The target is a DUF86 domain-containing protein, or possibly one domain of it. Its binding site is mostly helical, with hydrophobic side chains lying among charged and polar ones. The binder is a 71-residue miniprotein with three helices. All structures and binding outcomes here are computed predictions, and none has been measured.

Target sequence: MRDNKLYLKDILDAMSAIERFVEGVDFENFKNNDEKSSAVIKKFEIIGEAAKNIPEDIRQMYPDVPWKEMSMFRDKLVHFYFGMKYEIIWATIKDVIPQLKPVIRKILDDLEAGK

Starting binder: DDDDSEYIASILQYAIRILAAAARRRRGGSSKRARRAIKKFLKIIDDFIEEDPNEEFREAREMLEKLLKAV

The two are predicted to dock like this:
Amino acid sequence: MRDNKLYLKDILDAMSAIERFVEGVDFENFKNNDEKSSAVIKKFEIIGEAAKNIPEDIRQMYPDVPWKEMSMFRDKLVHFYFGMKYEIIWATIKDVIPQLKPVIRKILDDLEAGK
Amino acid sequence: DDDDSEYIASILQYAIRILAAAARRRRGGSSKRARRAIKKFLKIIDDFIEEDPNEEFREAREMLEKLLKAV
């Protein structure tokens, strides 16, 4: 029970860190900056690992959340492919993270409110 | 490069499924952002199809087109 709130906080913190890492950064800078791109990939690994550990009862309470896809995205990122995956990662940062983060925050708020 | 195409297609499909789930939970002005995101992923897929036409990219493209019509 306490561990599932911690995993949700880990997901939110990782998403926030990704947003900070790319603040004021364009795609070419992101692609060519190994330090930033590696840091972002590590945060996606944290997101995926935390999603993997969300208990089944929480997953069933929020079945529209893509828990499995979040963990599988991480699994594919560890197969590092030069050039092409940066476009997918970048689009995920810019267009998916801002849409998914409020959903995860709502779930954490619901759980902290006691149900 | 054949193995790379399969990995790239699977990454795209997972990103697409995440985006689809997020879009279903959003309403109103959020639909405009979701449509914009879907169109960006369509452009990415079209670039991959141009370089390497394969069925997995075409299937991912079909999923995005259906999602765009639903939003």

At the start, the binder's first helix runs across the site, placing Ile11, Tyr14 and Ile18 against a patch that includes target Pro66, Met70, Phe73 and Ile88. Its second helix adds Phe41 and Phe48, plus a salt bridge from Lys40 to target Asp95. Each trial changes the working design, meaning the best binder so far, and is compared with it.

Trial 1 changes tyrosine 14 to glutamate, isoleucine 18 to alanine, arginine 24 to leucine and alanine 34 to leucine, and is predicted to diminish binding sharply. Tyr14 lay against target Met72 and Phe73, and Ile18 against target Met70 and Val96. The variant cannot be placed reliably. Stripping hydrophobic surface while putting an acid near target Glu69 is a plausible cause.

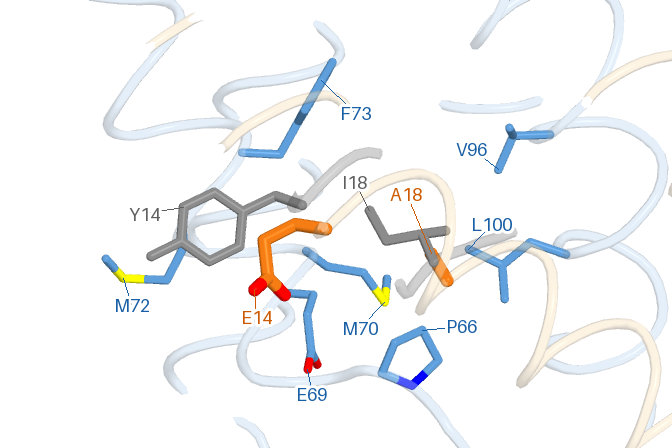
Isoleucine 18 to alanine and tyrosine 14 to glutamate, overlaid on the earlier pose, with old side chains gray, new ones orange and target residues, including Glu69, Met70 and Phe73, blue. Dashes in these pictures mark polar contacts in a single prediction; the discussion ignores those that don't recur across predictions.

Trial 2, tyrosine 7 to leucine with arginine 24 to glutamine, leaves predicted binding about the same. Leucine keeps the tyrosine's contacts with target Lys76 and His79 and adds Phe80, so the ring appears dispensable. Position 24 has no lasting contact either way. The starting binder remains the working design.

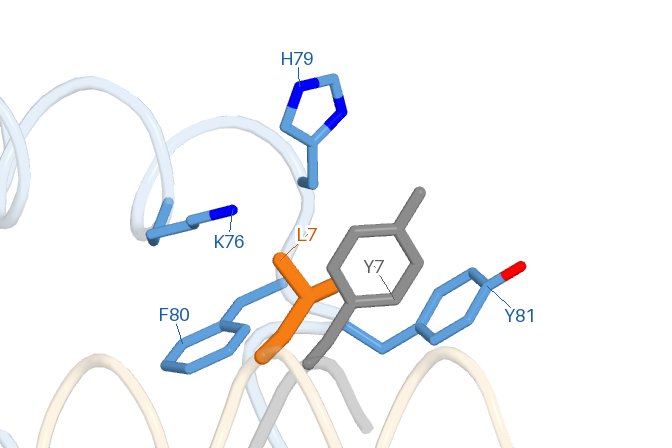
Tyrosine 7 to leucine, beside target Lys76, His79 and Phe80.

Trial 3 combines aspartate 4 to histidine, alanine 21 to aspartate, serine 30 to valine and phenylalanine 48 to glutamine. Predicted binding diminishes greatly. Ala21 rested on target Pro66, and Phe48 on target Met84 and Ile88. No dependable pose emerges, perhaps because polar groups suit these nonpolar partners poorly.

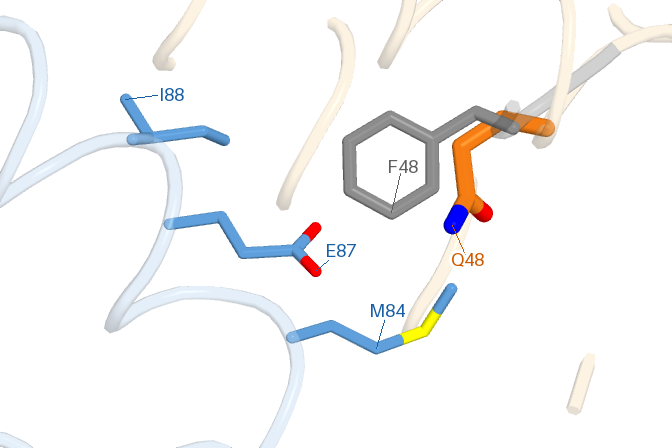
Phenylalanine 48 to glutamine, overlaid on the earlier pose near target Met84, Glu87 and Ile88.

In trial 4, aspartate 4 to glutamate and glutamate 51 to aspartate make little difference to predicted binding. The longer Glu4 trades target Tyr81 for Phe82 and forms a salt bridge with Lys85, while position 51 stays off the interface. Losses elsewhere, including Tyr7's contact with target His79, may offset the gain. Neither change is kept.

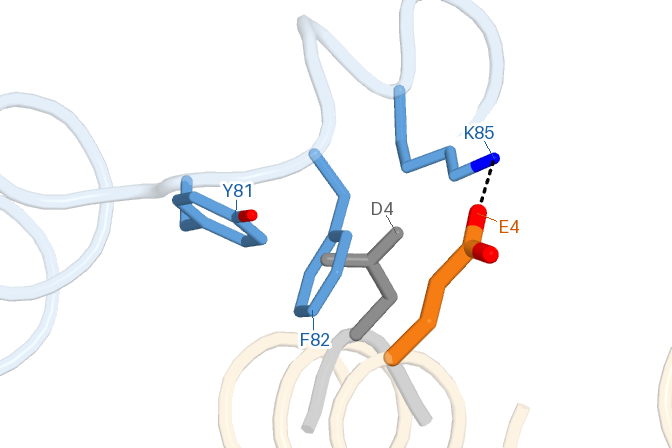
Aspartate 4 to glutamate, with target Tyr81, Phe82 and Lys85.

Trial 5 takes tyrosine 14 to phenylalanine, alanine 37 to threonine, lysine 40 to alanine and isoleucine 44 to lysine, a set predicted to diminish binding severely. It removes the salt bridge to target Asp95 and introduces a charge near target Ile88 and Ala91. With the new pose uncertain, the blame cannot be divided.

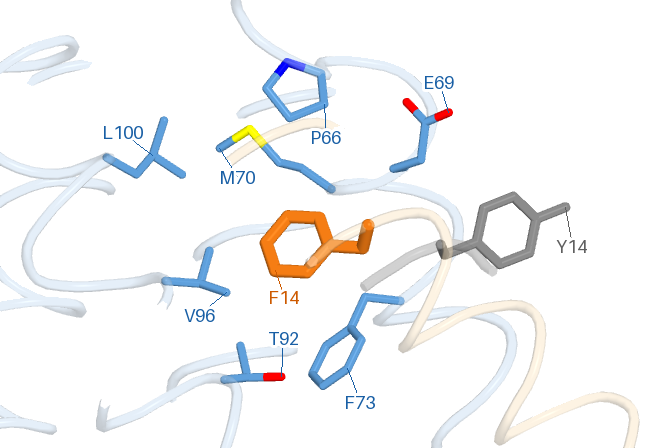
Tyrosine 14 to phenylalanine, with target Glu69, Met70 and Phe73.

Tyrosine 7 to serine, isoleucine 11 to glutamine and alanine 37 to arginine make up trial 6, which is predicted to diminish binding. The new contacts are unresolved. Ile11 sat against target Phe73 and Ile88, where glutamine would probably lack hydrogen-bond partners, and serine offers target Lys76 and His79 less surface than tyrosine did.

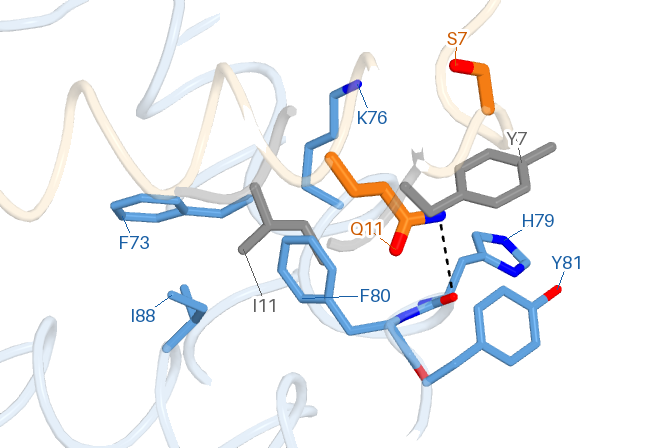
Isoleucine 11 to glutamine and tyrosine 7 to serine, with target Phe73, Lys76 and Ile88.

Trial 7 changes leucine 12 to lysine, tyrosine 14 to phenylalanine, arginine 26 to lysine and phenylalanine 41 to tyrosine. Binding is predicted to diminish steeply, and the binder finds no clear position. Leu12 touched target Ile88, and Phe41 target Ala91 and Val96, so burying a charge and a hydroxyl there may be costly.

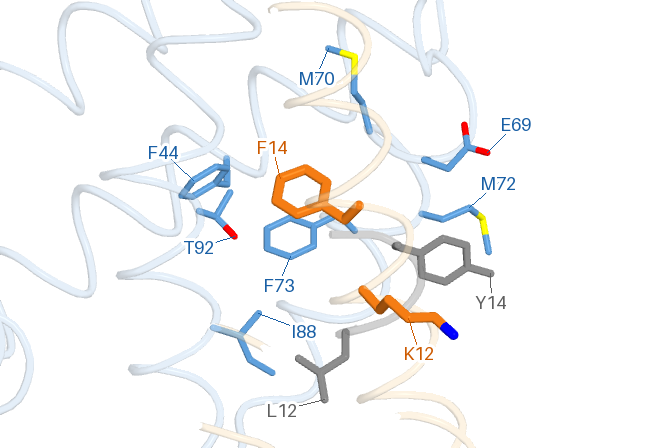
Tyrosine 14 to phenylalanine and leucine 12 to lysine, overlaid on the earlier pose near target Phe73 and Ile88.

In trial 8, leucine 12 to histidine, alanine 15 to serine, arginine 17 to valine and lysine 40 to alanine greatly diminish predicted binding. The original residues met target Ile88, Phe73, Glu69 and Asp95, respectively. There is no trustworthy pose, but making two nonpolar contacts polar and removing positive charges beside acids could both hurt.

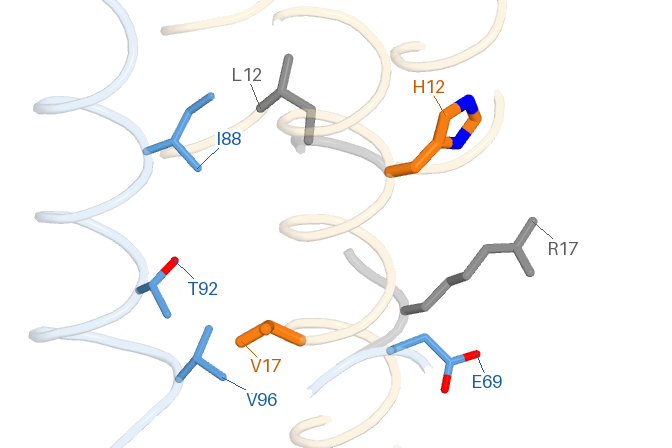
Arginine 17 to valine and leucine 12 to histidine, overlaid on the earlier pose near target Glu69 and Ile88.

Trial 9 pairs isoleucine 18 to leucine with phenylalanine 41 to alanine, and is predicted to diminish binding sharply. The variant's placement is unclear. Losing the ring probably leaves a gap over target Ala91 and Val96, although leucine's different branching may also fit poorly against target Pro66 and Met70.

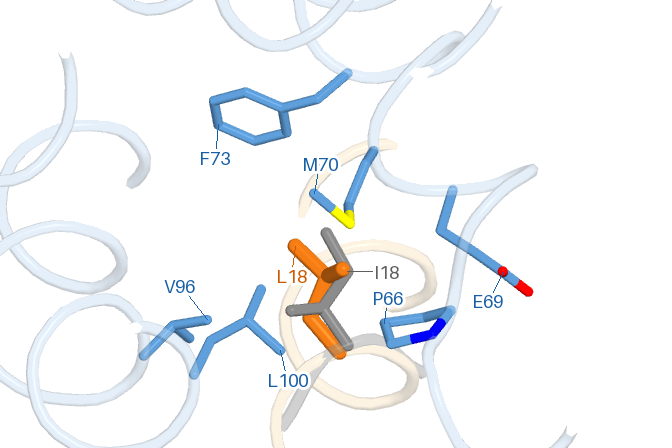
Isoleucine 18 to leucine, with target Pro66, Met70 and Val96.

With alanine 37 to phenylalanine and glutamate 51 to arginine, trial 10 diminishes predicted binding. Ala37 sat against target Asp95, whereas Glu51 had no regular partner. Crowding by the large ring is a reasonable guess, though there is no reliable pose to confirm it.

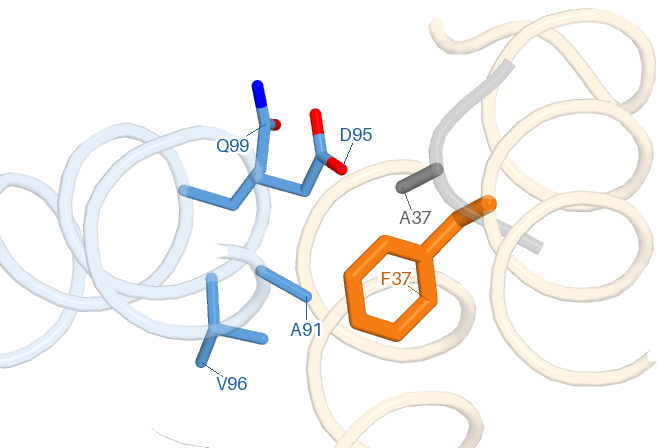
Alanine 37 to phenylalanine, with target Ala91, Asp95 and Gln99.

Trial 11 brings isoleucine 11 to alanine, leucine 12 to glutamate, arginine 17 to valine and arginine 26 to alanine. Predicted binding diminishes drastically, leaving the complex ill defined. Ile11 and Leu12 both covered target Ile88, and shrinking one while charging the other likely spoils that patch.

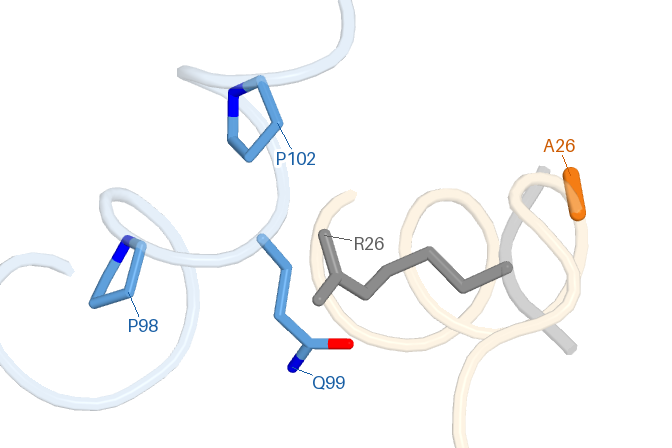
Arginine 26 to alanine, overlaid on the earlier pose near target Pro98, Gln99 and Pro102.

Trial 12, leucine 19 to glutamate with arginine 33 to leucine, is predicted to diminish binding greatly. Leu19 lay against target Val96 and Gln99, while Arg33 only grazed the latter. The new contacts are unknown, but an acid would seem ill suited beside that valine. The working design is still the starting binder.

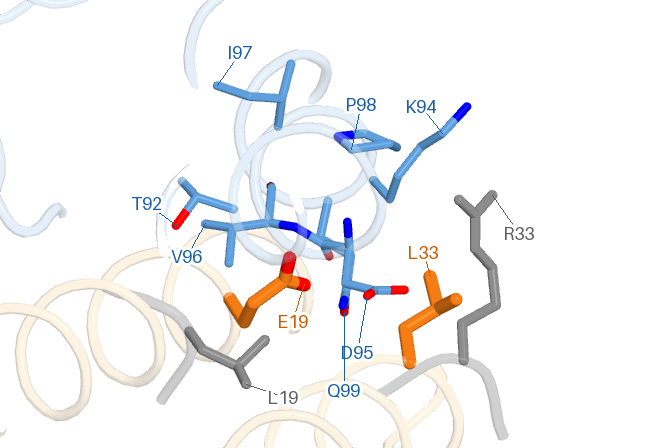
Leucine 19 to glutamate and arginine 33 to leucine, overlaid on the earlier pose near target Asp95, Val96 and Gln99.

Trial 13, serine 10 to lysine with isoleucine 18 to methionine, is predicted to boost binding. Position 10 stays on target Lys76. Met18 retains target Pro66, Glu69 and Met70 and exchanges Val96 for Phe73 and Leu100, suggesting that a flexible, unbranched chain fits this patch well. Binder Arg25 also gains a salt bridge to target Asp64. Neither change is tested alone, and both enter the working design.

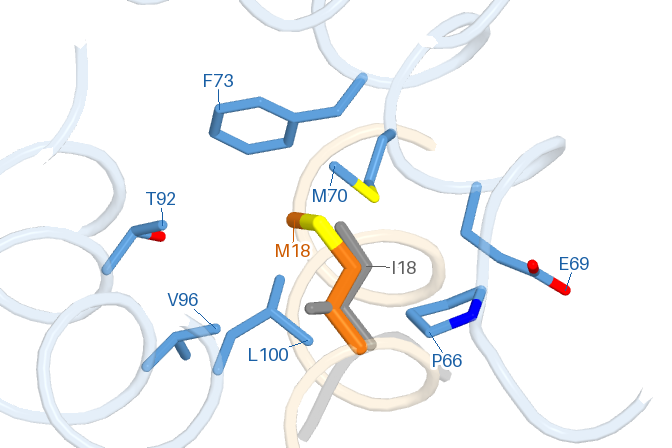
Isoleucine 18 to methionine, with target Met70, Phe73 and Leu100.

In trial 14, aspartate 4 to glutamate and arginine 25 to leucine boost predicted binding. Glu4 settles against target Phe82, which aspartate only brushed, and pairs with target Lys85. Leu25 gives up the salt bridge but still touches target Asp64, Val65 and Val103, and the valines may prefer a nonpolar neighbor. Glu4 brought no net gain in trial 4, which hints at leucine's importance, though the background differs. Both carry forward.

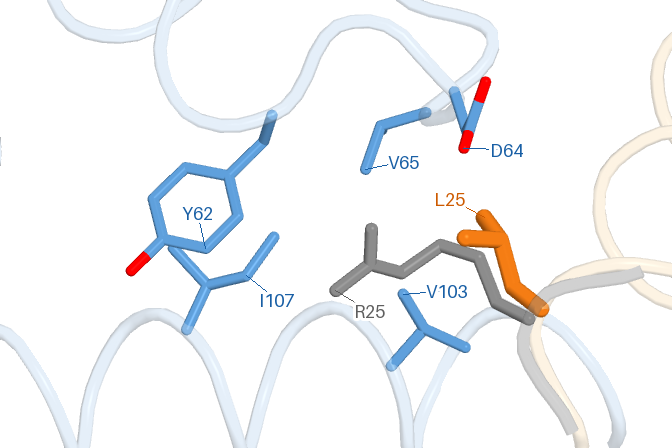
Arginine 25 to leucine, with target Asp64, Val65 and Val103.

Trial 15 changes lysine 10 to histidine, isoleucine 11 to leucine, tyrosine 14 to isoleucine and lysine 40 to threonine. Together they are predicted to boost binding, and all are kept. Leu11 holds on to target Phe73 and Ile88, and Ile14 retains the tyrosine's partners. Yet positions 10 and 11 loosen from target Lys76, and the salt bridge to target Asp95 disappears. The contacts do not explain the gain.

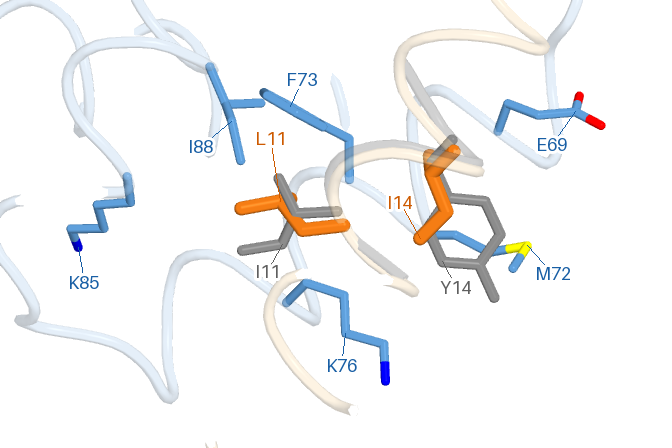
Tyrosine 14 to isoleucine and isoleucine 11 to leucine, with target Met72, Phe73 and Ile88.

Arginine 27 to glycine, serine 30 to aspartate and arginine 33 to glycine form trial 16, which boosts predicted binding. Asp30, in the binder's loop, gains a hydrogen bond to target Gln99 as position 33 largely lets go of it. Binder Thr40 now hydrogen-bonds to target Asp95. Position 27 remains off the interface, but the glycines may help the loop adjust. This becomes the working design.

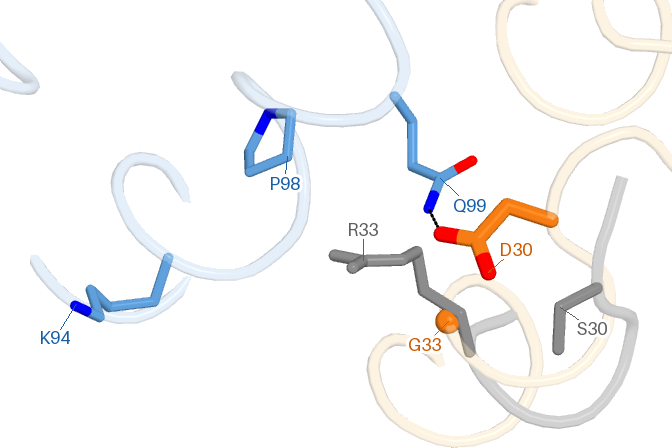
Arginine 33 to glycine and serine 30 to aspartate, with target Pro98 and Gln99.

Trial 17 makes aspartate 3 to alanine, alanine 37 to glycine, arginine 58 to histidine and alanine 60 to leucine its changes. They are predicted to boost binding and are adopted. Position 3 leaves target Phe82, Gly37 only skims target Asp95, and positions 58 and 60 remain without steady target contact. Binder His10 moves onto target Lys76, but the contacts offer no clear explanation.

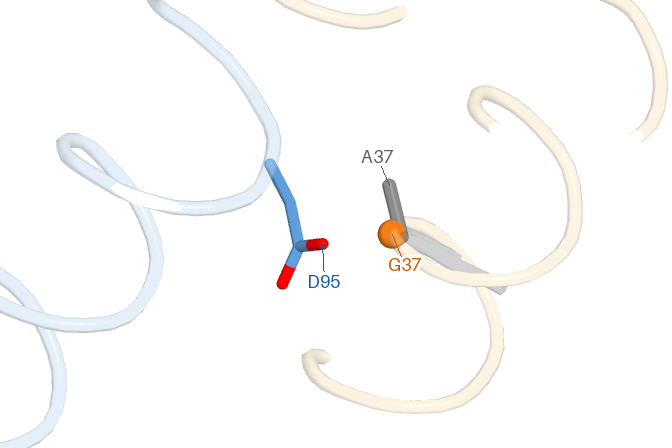
Alanine 37 to glycine, beside target Asp95.

Trial 18, alanine 15 to tyrosine with methionine 18 to tryptophan, is predicted to diminish binding sharply. Where alanine made only light contact, Tyr15 presses on target Ala91, Thr92 and Val96 and hydrogen-bonds to Asp95. Trp18 adds target Phe44 and Thr92 to methionine's partners. However, binder Leu19 loses target Gln99, and binder Arg26 loses target Pro102 and Val103, so the bulky rings may lever the helix out of place. Both are discarded.

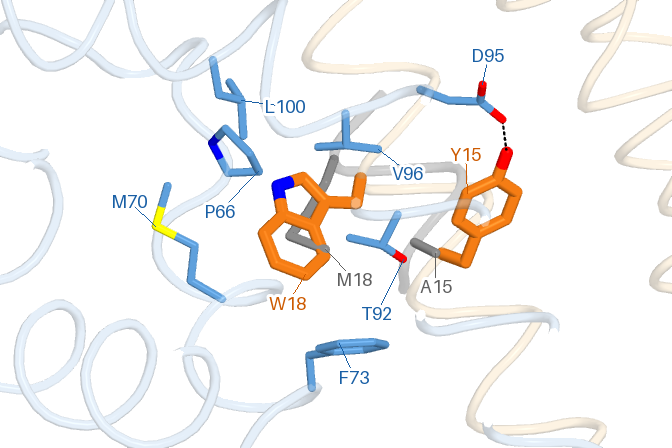
Methionine 18 to tryptophan and alanine 15 to tyrosine, with target Phe73, Thr92 and Val96.

The best design is the one from trial 17, which accumulates the changes of trials 13 through 17. Its interface is modelled with confidence, and it is predicted to bind far better than the starting binder.

Final binder: DDAESEYIAHLLQIAIRMLAAAARLRGGGDSKGARRGIKTFLKIIDDFIEEDPNEEFHELREMLEKLLKAV

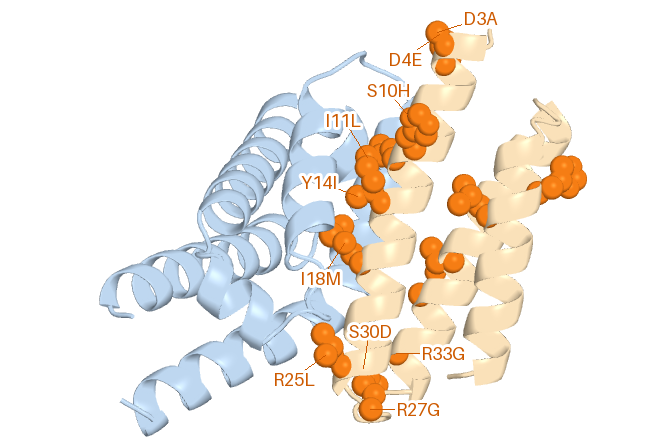
The final complex, with the target pale blue, the binder pale orange and side chains that differ from the start as orange spheres.

For this target, the predictions favor a first helix with a stripe of medium-sized hydrophobic side chains. Binder Leu11, Ile14 and Met18 surround target Phe73, binder Ile8 and Leu12 cover target Ile88, and binder Leu25 meets target Val65 and Val103. Leu19 and small alanines at 15, 21 and 22 complete that face of the binder. Its second helix supplies Phe41 against target Ala91 and Val96 and Phe48 against target Met84, while position 37 stays small. Polar groups fit around the edges, where binder Tyr7 and His10 hydrogen-bond to target Lys76, Asp30 to target Gln99, and Thr40 to target Asp95.

Because every trial combines changes, the warnings are inferences. The predictions disfavor polar or charged residues at binder positions 11, 12, 19, 21 and 48, trimming 18 or 41 to alanine, and large rings at 37 or at 15 and 18 together. They favor a hydrophobic face that stays continuous without becoming overfilled.